Client: The target is a zinc-ribbon domain containing protein from Streptomyces, with this sequence: MPLFKRDWSRTPLGPMSGSPDCDDCGGDYENYAAKDEVWYGLARARSNTVLCIPCLEKRIGRRLTAADLKPEATANDPHSTQFRHTDVFRDRARGWQYKPY

The starting design is a 92-residue minibinder: SISEEERKKLLEELLSKLEAKEEEYDDKGDKESEYQFAKEVVEILEKYIEIFKEKGASEDDLEFLQILAQMVKNGSQMVHAAIKQLKKYIEQ

The two are predicted to dock like this:
Amino acid sequence: MPLFKRDWSRTPLGPMSGSPDCDDCGGDYENYAAKDEVWYGLARARSNTVLCIPCLEKRIGRRLTAADLKPEATANDPHSTQFRHTDVFRDRARGWQYKPY
Amino acid sequence: SISEEERKKLLEELLSKLEAKEEEYDDKGDKESEYQFAKEVVEILEKYIEIFKEKGASEDDLEFLQILAQMVKNGSQMVHAAIKQLKKYIEQ
């Protein structure tokens, strides 16, 4: 379940100009939470790294899948009403299931 | 309600505190260091959410700060993205 059920035209990402720039390409980023072994291990990212989905995939050397995403993080819900997602993310997160623990 | 001058001052103070916290962070790439860093960022954000509530900030500002805090709670990997997003929010 999304954390906030609101008119999403007014989300922080909706009414604001732009989004954080990806550290690799400078393009727009979206909110998601990859598993630690993917983010830290495969992508060699840190807590202060921002990556768009294509650049994350370039670092890990393969297409992202739902299994790569934290099941406890509701930001990963491809149907989230709180966080906007690109079509690329929705494709990659297909089959993602919320598991609080 | 909060004046625009006071609102901007508080947002800039928040950004300065988060940037200082980020500069202190020694990125050893280990889970415990990342967790502690994220926890401290959330604590700062929650303190400022309360300050904004007390000063009668707009619902849009409160929602924005709460979502920043939730981003960091969802994963320590989102801390820098939250800081960048706050910078852009201030500049609008």

Where is the site?

Consultant: Mostly on the target's loops, including Y29 to A34 and R46 to V50, along with helical residues such as D36, Y40 and T74. Every structure and binding effect here is computed rather than measured. Each trial changes the binder and is compared with the best design so far.

Client: The start has no reliable pose, so its contacts are unknown. What happens to affinity when Q77V/K88Q is introduced, in a loop and helix 4?

Consultant: Predicted affinity falls. The variant cannot be placed reliably either, so contacts offer no explanation.

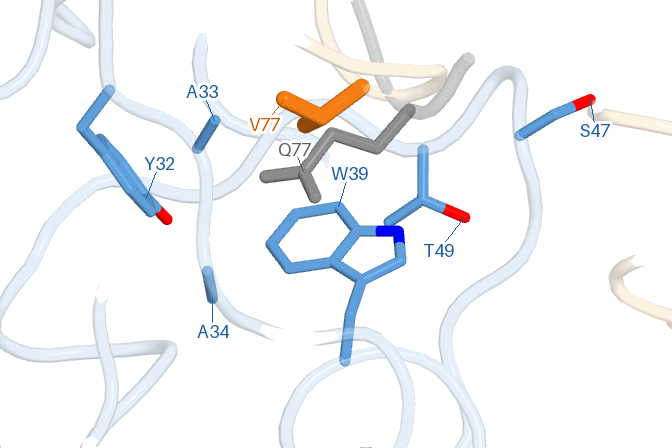
Q77V with target Y32, A34 and W39, showing the old side chain in gray, the new one in orange and target residues in blue. The close-ups each come from a single predicted structure, whose polar contacts are dashed; a bond that most other predictions lack is treated as absent in the text.

Client: How would you classify M71R/Q77N, in helix 3 and that same loop: affinity-enhancing, affinity-reducing or neutral?

Consultant: Affinity-reducing, by prediction. The pose remains uncertain, and the two changes cannot be separated.

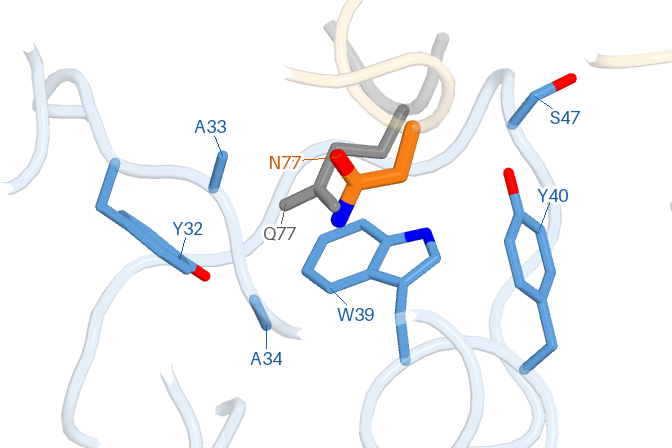
Q77N with target Y32, W39 and Y40.

Client: Does Q66E/I67V/Q77D, again in helix 3 and the loop, hurt binding?

Consultant: Yes, it is predicted to hurt, still without a dependable pose to interpret. The start stays in place.

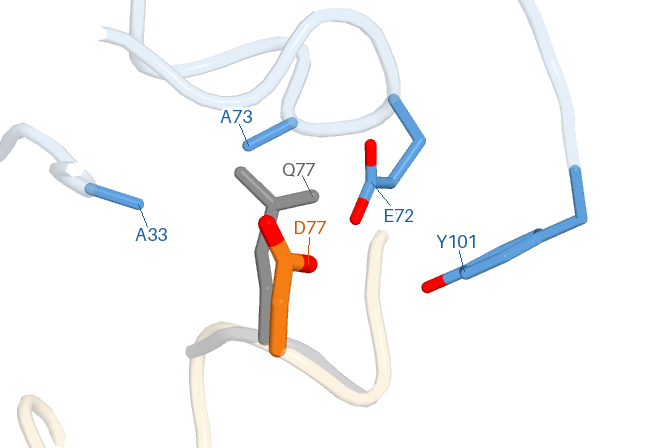
Q77D with target A33, E72 and A73, the old binder overlaid on the new pose.

Client: Does E22Q/Q77V/K88N, spanning helix 1, the loop and helix 4, leave binding intact?

Consultant: No, it impairs computed binding. The placement is too uncertain to say why.

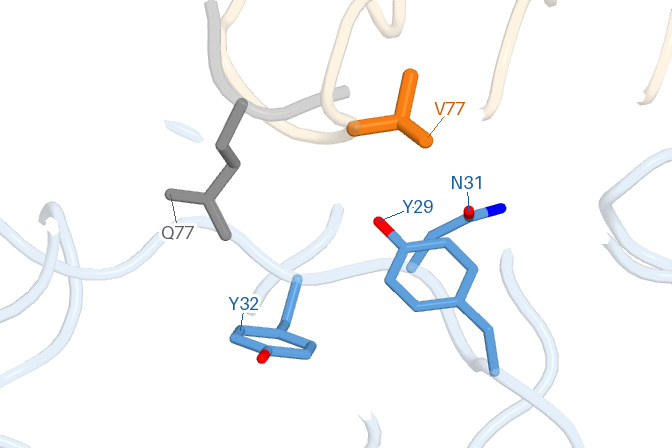
Q77V with target Y29, N31 and Y32, the old binder overlaid on the new pose.

Client: What happens to affinity with E22Y/I67V/H80G, in helices 1, 3 and 4?

Consultant: Predicted affinity rises sharply, and all three changes carry forward. There is now a credible pose: Y22 rests against target N48, V67 meets target L13 and Q82, and G80 forms a backbone-to-backbone hydrogen bond with target S47. Glycine may let the chains approach closely, although this trial cannot credit any one change.

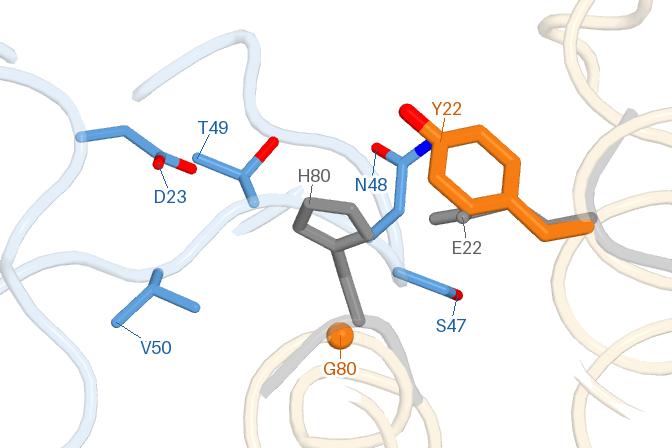
H80G and E22Y with target S47, N48 and V50.

Client: In that pose, Y25's backbone bonds to target R46. Q77 hydrogen-bonds to target Y32, A34 and Y40 and lies against A33 and W39. K84 touches target P20 and V50 and pairs with D23. How would you classify Y25Q/Q77G/K84Y?

Consultant: Strongly affinity-reducing in the prediction, with no trustworthy pose left. Removing both the glutamine's hydrogen-bonding amide and the lysine's charge could be responsible, but their shares are unknown.

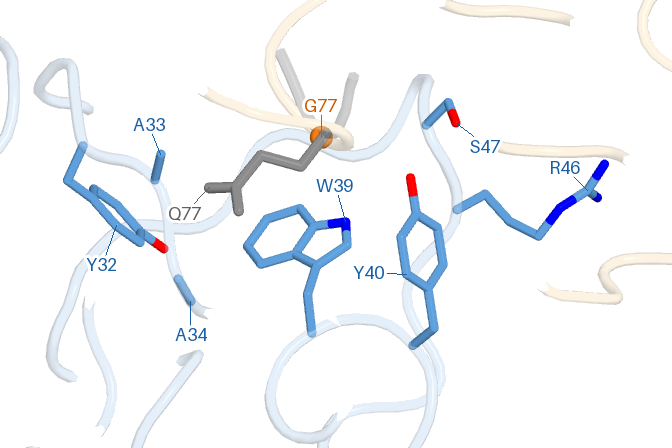
Q77G with target Y32, A34, W39 and Y40.

Client: N74, in helix 3, touches target A73 and hydrogen-bonds to T74 and A75. Does N74E hurt binding?

Consultant: No, predicted binding is essentially unchanged. Glutamate keeps those hydrogen bonds, which may explain the tolerance. V67 gains contact with target F83 and Q70 bonds to target T74, without clear benefit. The binder keeps N74.

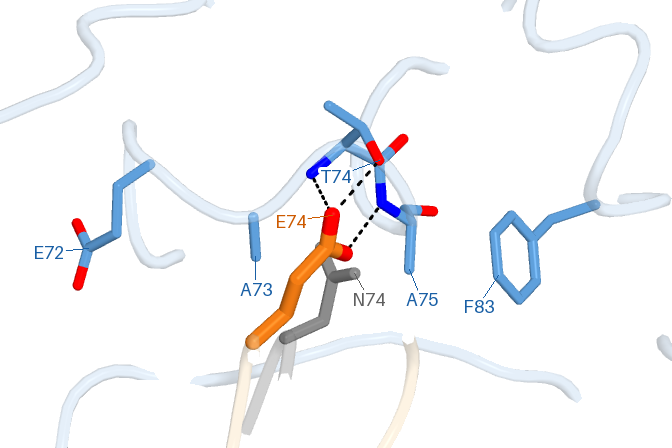
N74E with target A73, T74 and A75.

Client: G80 has that backbone bond to target S47. Does G80L leave binding intact?

Consultant: No, it severely impairs modelled binding, and the binder no longer has a reliable placement. This lone change suggests that leucine cannot fit where the two backbones meet.

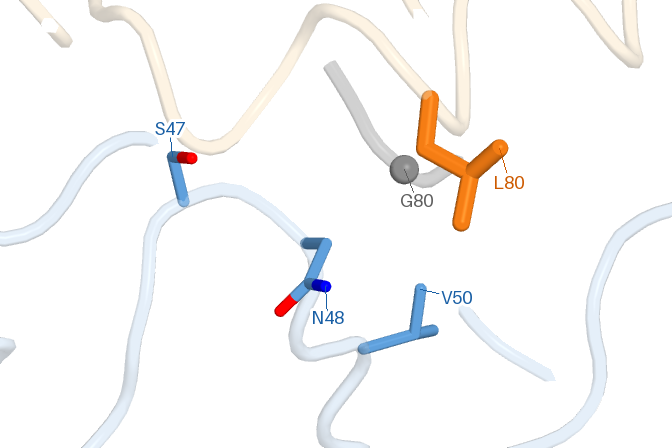
G80L with target S47, N48 and V50.

Client: E63, in helix 3, has no lasting contact, while A81, in helix 4, sits against target Y29. What happens to affinity with E63D/A81K?

Consultant: Predicted affinity falls steeply. D63 forms a salt bridge with target R6, and K81 touches target Y29 and V50 and bonds to Y32's backbone. However, the binder shifts, and its D26, K28 and E34 lose contacts with target R46. The new contacts probably cannot repay that disruption.

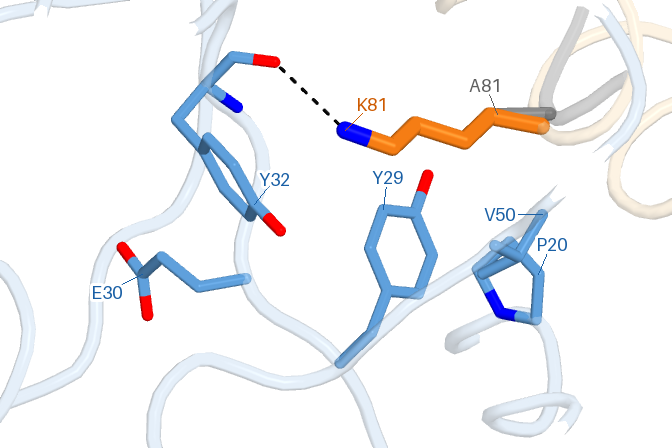
A81K with target Y29, Y32 and V50.

Client: K31, in helix 2, touches target D36, and E63 still lacks a steady partner. How would you classify K31I/E63L?

Consultant: Affinity-enhancing, as computed, and both changes are kept. I31 lies against target Y40, while L63 grazes target L3 and T11. Y22 also gains a hydrogen bond to target N48, and K84 one to the backbone of target D21. Nonpolar side chains may suit these partly hydrophobic patches, though neither change is tested alone.

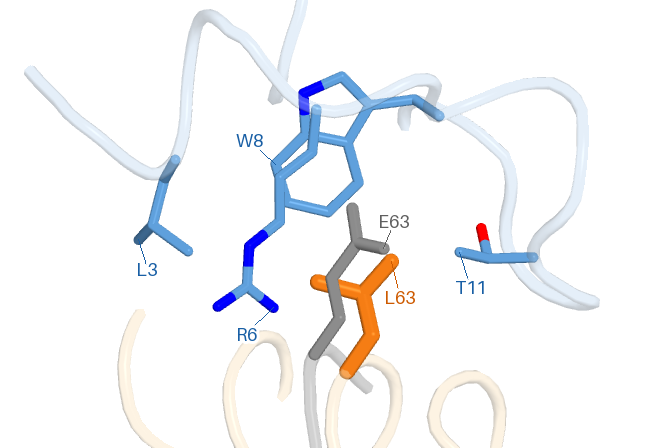
E63L with target L3, W8 and T11.

Client: Y35, in helix 2, leans on target D36 and hydrogen-bonds to it. Does Y35P hurt binding?

Consultant: Yes, it hurts predicted binding. Proline makes no lasting contact, and Y25, K28 and E34 lose contacts with target R46, despite gains elsewhere that include a salt bridge from D26 to that arginine. Besides removing tyrosine's ring and hydroxyl, proline may distort the helix.

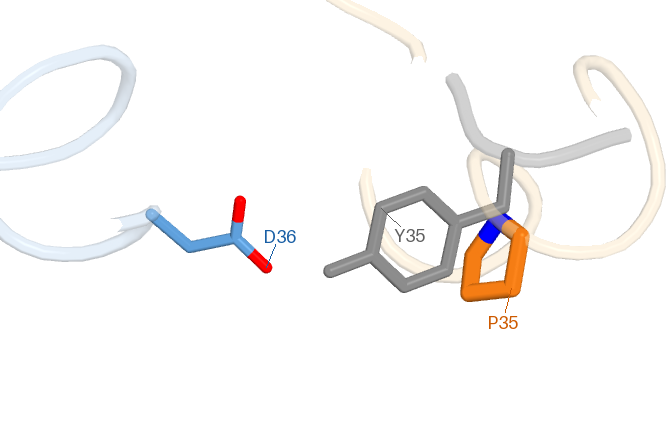
Y35P with target D36.

Client: Q70, in helix 3, only brushes target L3 and Q82, and G80 bonds to target S47. Does Q70V/G80I leave binding intact?

Consultant: No, computed binding is greatly impaired. V70 meets target F83 and I80 meets target N48, but position 80's backbone bond disappears. So do the bonds from Y22 to target N48 and from Y25 and D26 to target R46. Crowding at 80 would fit the leucine result, though Q70V may contribute.

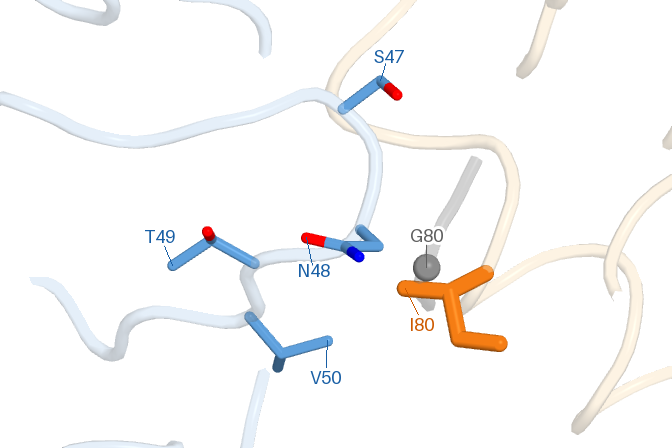
G80I with target S47, N48 and V50.

Client: S16, in helix 1, makes no consistent contact, and loop residue M78 rests on target N31 and Y32. What happens to affinity with S16E/M78T?

Consultant: Affinity is predicted to fall a long way. T78 instead touches target W39 and S47, bonding to the latter's backbone. The binder moves, bringing its D27 against target R46 and S47 while breaking the backbone bonds from Y25, D26 and K28 to that arginine. Methionine's longer reach may help hold the earlier pose.

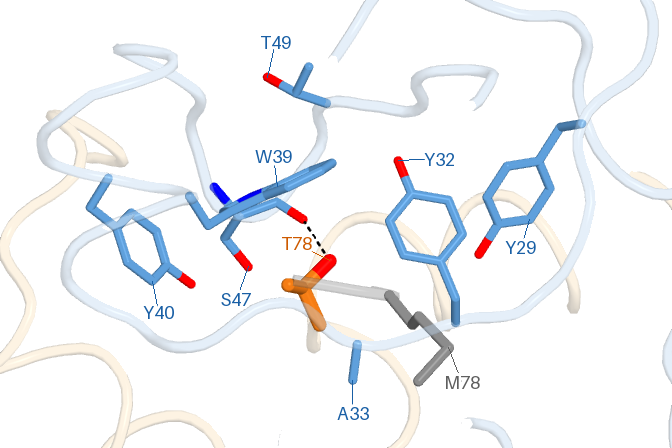
M78T with target Y32, W39 and S47.

Client: D60, in helix 3, has no regular partner. Q77 and M78 together contact target N31 to A34, W39 and Y40. How would you classify D60W/Q77R/M78F?

Consultant: Strongly affinity-reducing, by prediction, and the pose becomes unreliable. Bulkier loop residues might overfill this part of the site, but there are no contacts to confirm that or to separate the changes.

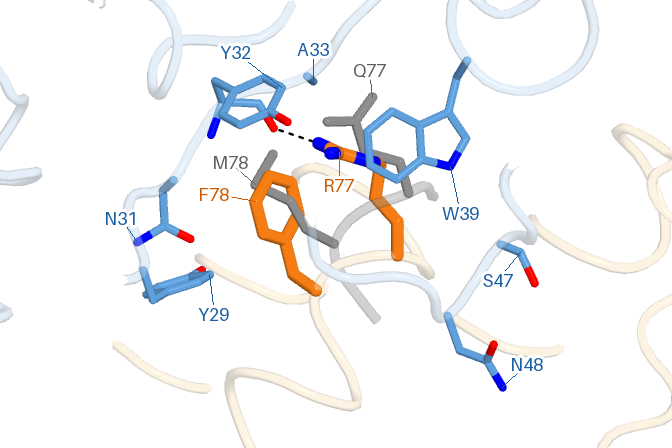
Q77R and M78F with target N31, Y32 and W39.

Client: Y22 touches target N48 and hydrogen-bonds to it. Does Y22E, which restores the starting residue, hurt binding?

Consultant: No, it is predicted to help, and E22 joins the best design so far. Glutamate keeps both interactions, while E34 gains a backbone bond to target S47 and F37 settles against target N48. A slimmer side chain may let this target loop seat better. It also suggests that E22Y is not the source of the earlier gain.

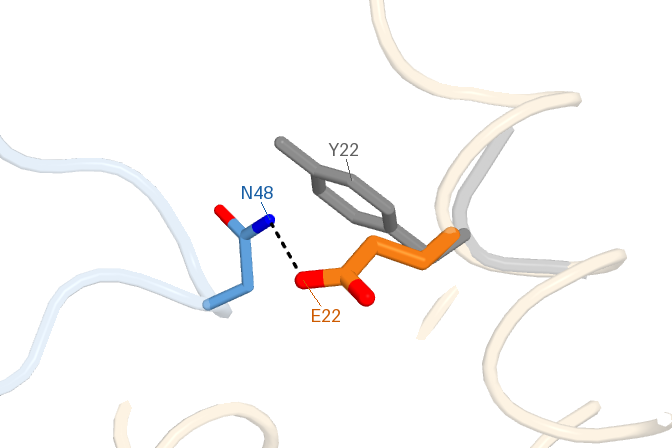
Y22E with target N48.

Client: With E22 in place, G80 still bonds to the backbone of target S47. Does G80Y leave binding intact?

Consultant: No, predicted binding is badly impaired. Tyrosine contacts target N48, but the backbone bond is gone, E22 loses its hold on that asparagine, and Y25 loses its bond to target R46. As with leucine and isoleucine, bulk seems to prevent a close approach.

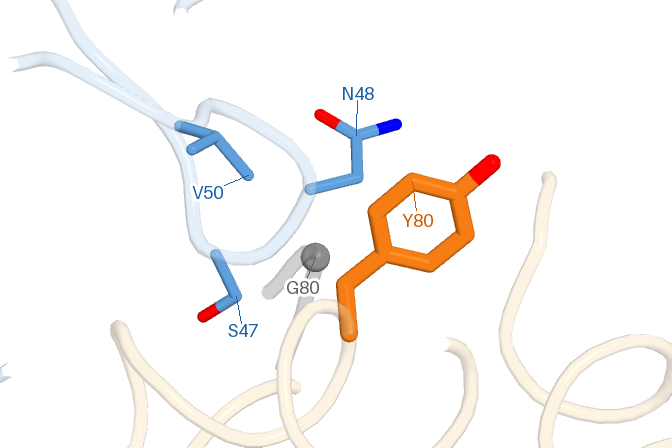
G80Y with target S47, N48 and V50.

Client: Y89, in helix 4, lies against target P12. What happens to affinity with Y89V?

Consultant: Computed affinity holds steady. Valine has no persistent contact, and E34's backbone bond to target S47 is lost, so both interactions appear dispensable here. The change is not carried forward.

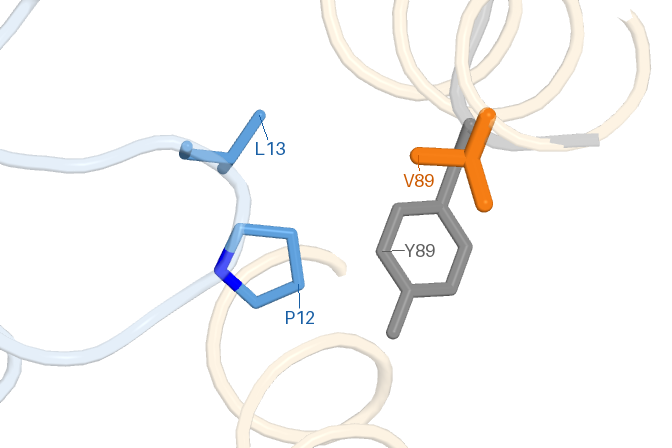
Y89V with target P12 and L13.

Client: E34, in helix 2, touches target Y40, forms a salt bridge with R46 and hydrogen-bonds to S47. L63 now rests on target W8. K84 touches target P20 and V50, bonds to D21's backbone and pairs with D23. How would you classify E34D/L63I/K84E?

Consultant: Affinity-reducing, as modelled. D34 retains most of glutamate's contacts, and I63 moves to target T11 and P12. E84 loses target D23 and V50 and puts a negative charge near D21. The binder's K28, F37 and Q70 also lose contacts. Charge repulsion is a plausible cause, though K84E is not isolated.

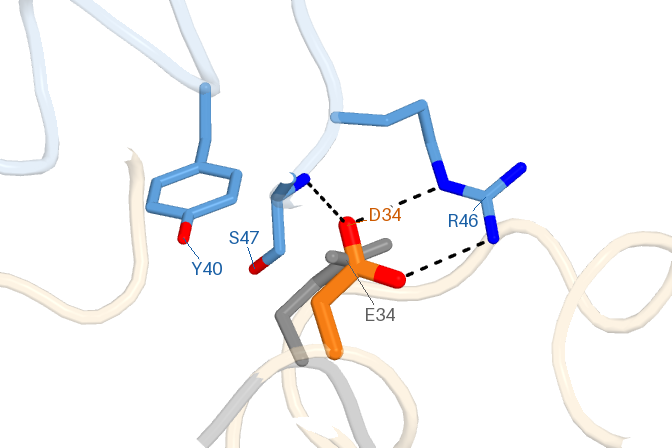
E34D with target Y40, R46 and S47.

Client: Y35 now hydrogen-bonds to target D36 and K70. Loop residue S76 bonds to target Y40 and, through its own backbone, to target S47. Does Y35E/S76F hurt binding?

Consultant: Yes, it is expected to hurt greatly. E35 places like charge beside target D36, and F76 only skims target Y40 and S47. M71 also loses contact with target N31, and N74 its packing against target A75. Lost hydrogen bonds and repulsion could both contribute.

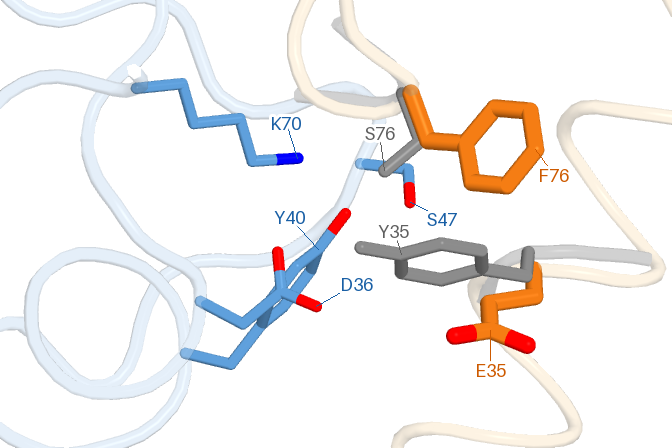
Y35E and S76F with target D36, Y40, S47 and K70.

Client: Which design is best overall?

Consultant: The one carrying K31I/E63L/I67V/H80G, with position 22 back at its original glutamate. It is predicted to bind far better than the start, with a confidently modelled interface. Its sequence is: SISEEERKKLLEELLSKLEAKEEEYDDKGDIESEYQFAKEVVEILEKYIEIFKEKGASEDDLLFLQVLAQMVKNGSQMVGAAIKQLKKYIEQ

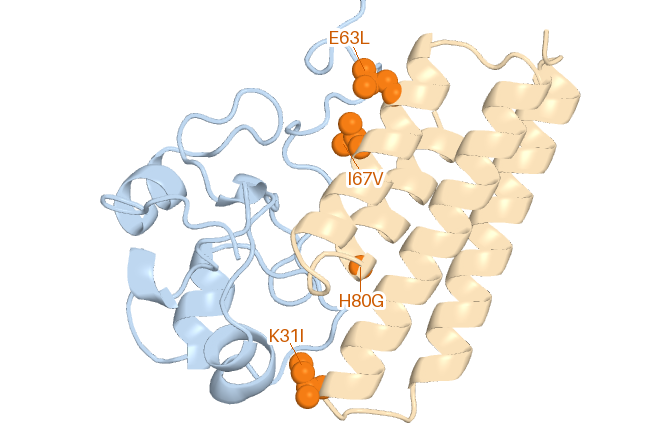
The whole final complex, with the target pale blue, the binder pale orange and side chains that differ from the start as orange spheres.

Client: What does this target want from a binder?

Consultant: The predictions favor a close fit around target R46, S47 and N48. The clearest preference is glycine at binder position 80, where the backbones meet. Around it, E34 pairs with target R46, the backbones of Y25, D26 and K28 bond to the same arginine, and glutamate at 22 suits target N48 better than tyrosine does.

They also favor tyrosine at 35, against target D36. With less certainty, because the changes come in groups, they favor small polar S76, hydrogen-bonding Q77 and flexible M78 in the loop, a small residue at 81, a positive charge at 84 near target D21 and D23, and nonpolar side chains at 31 and 63. Position 74 tolerates glutamate, and 89 tolerates valine.

The predictions argue against bulk at 80, proline at 35, acidic side chains facing the target's aspartates, and new contacts that come at the cost of the binder's hold on target R46.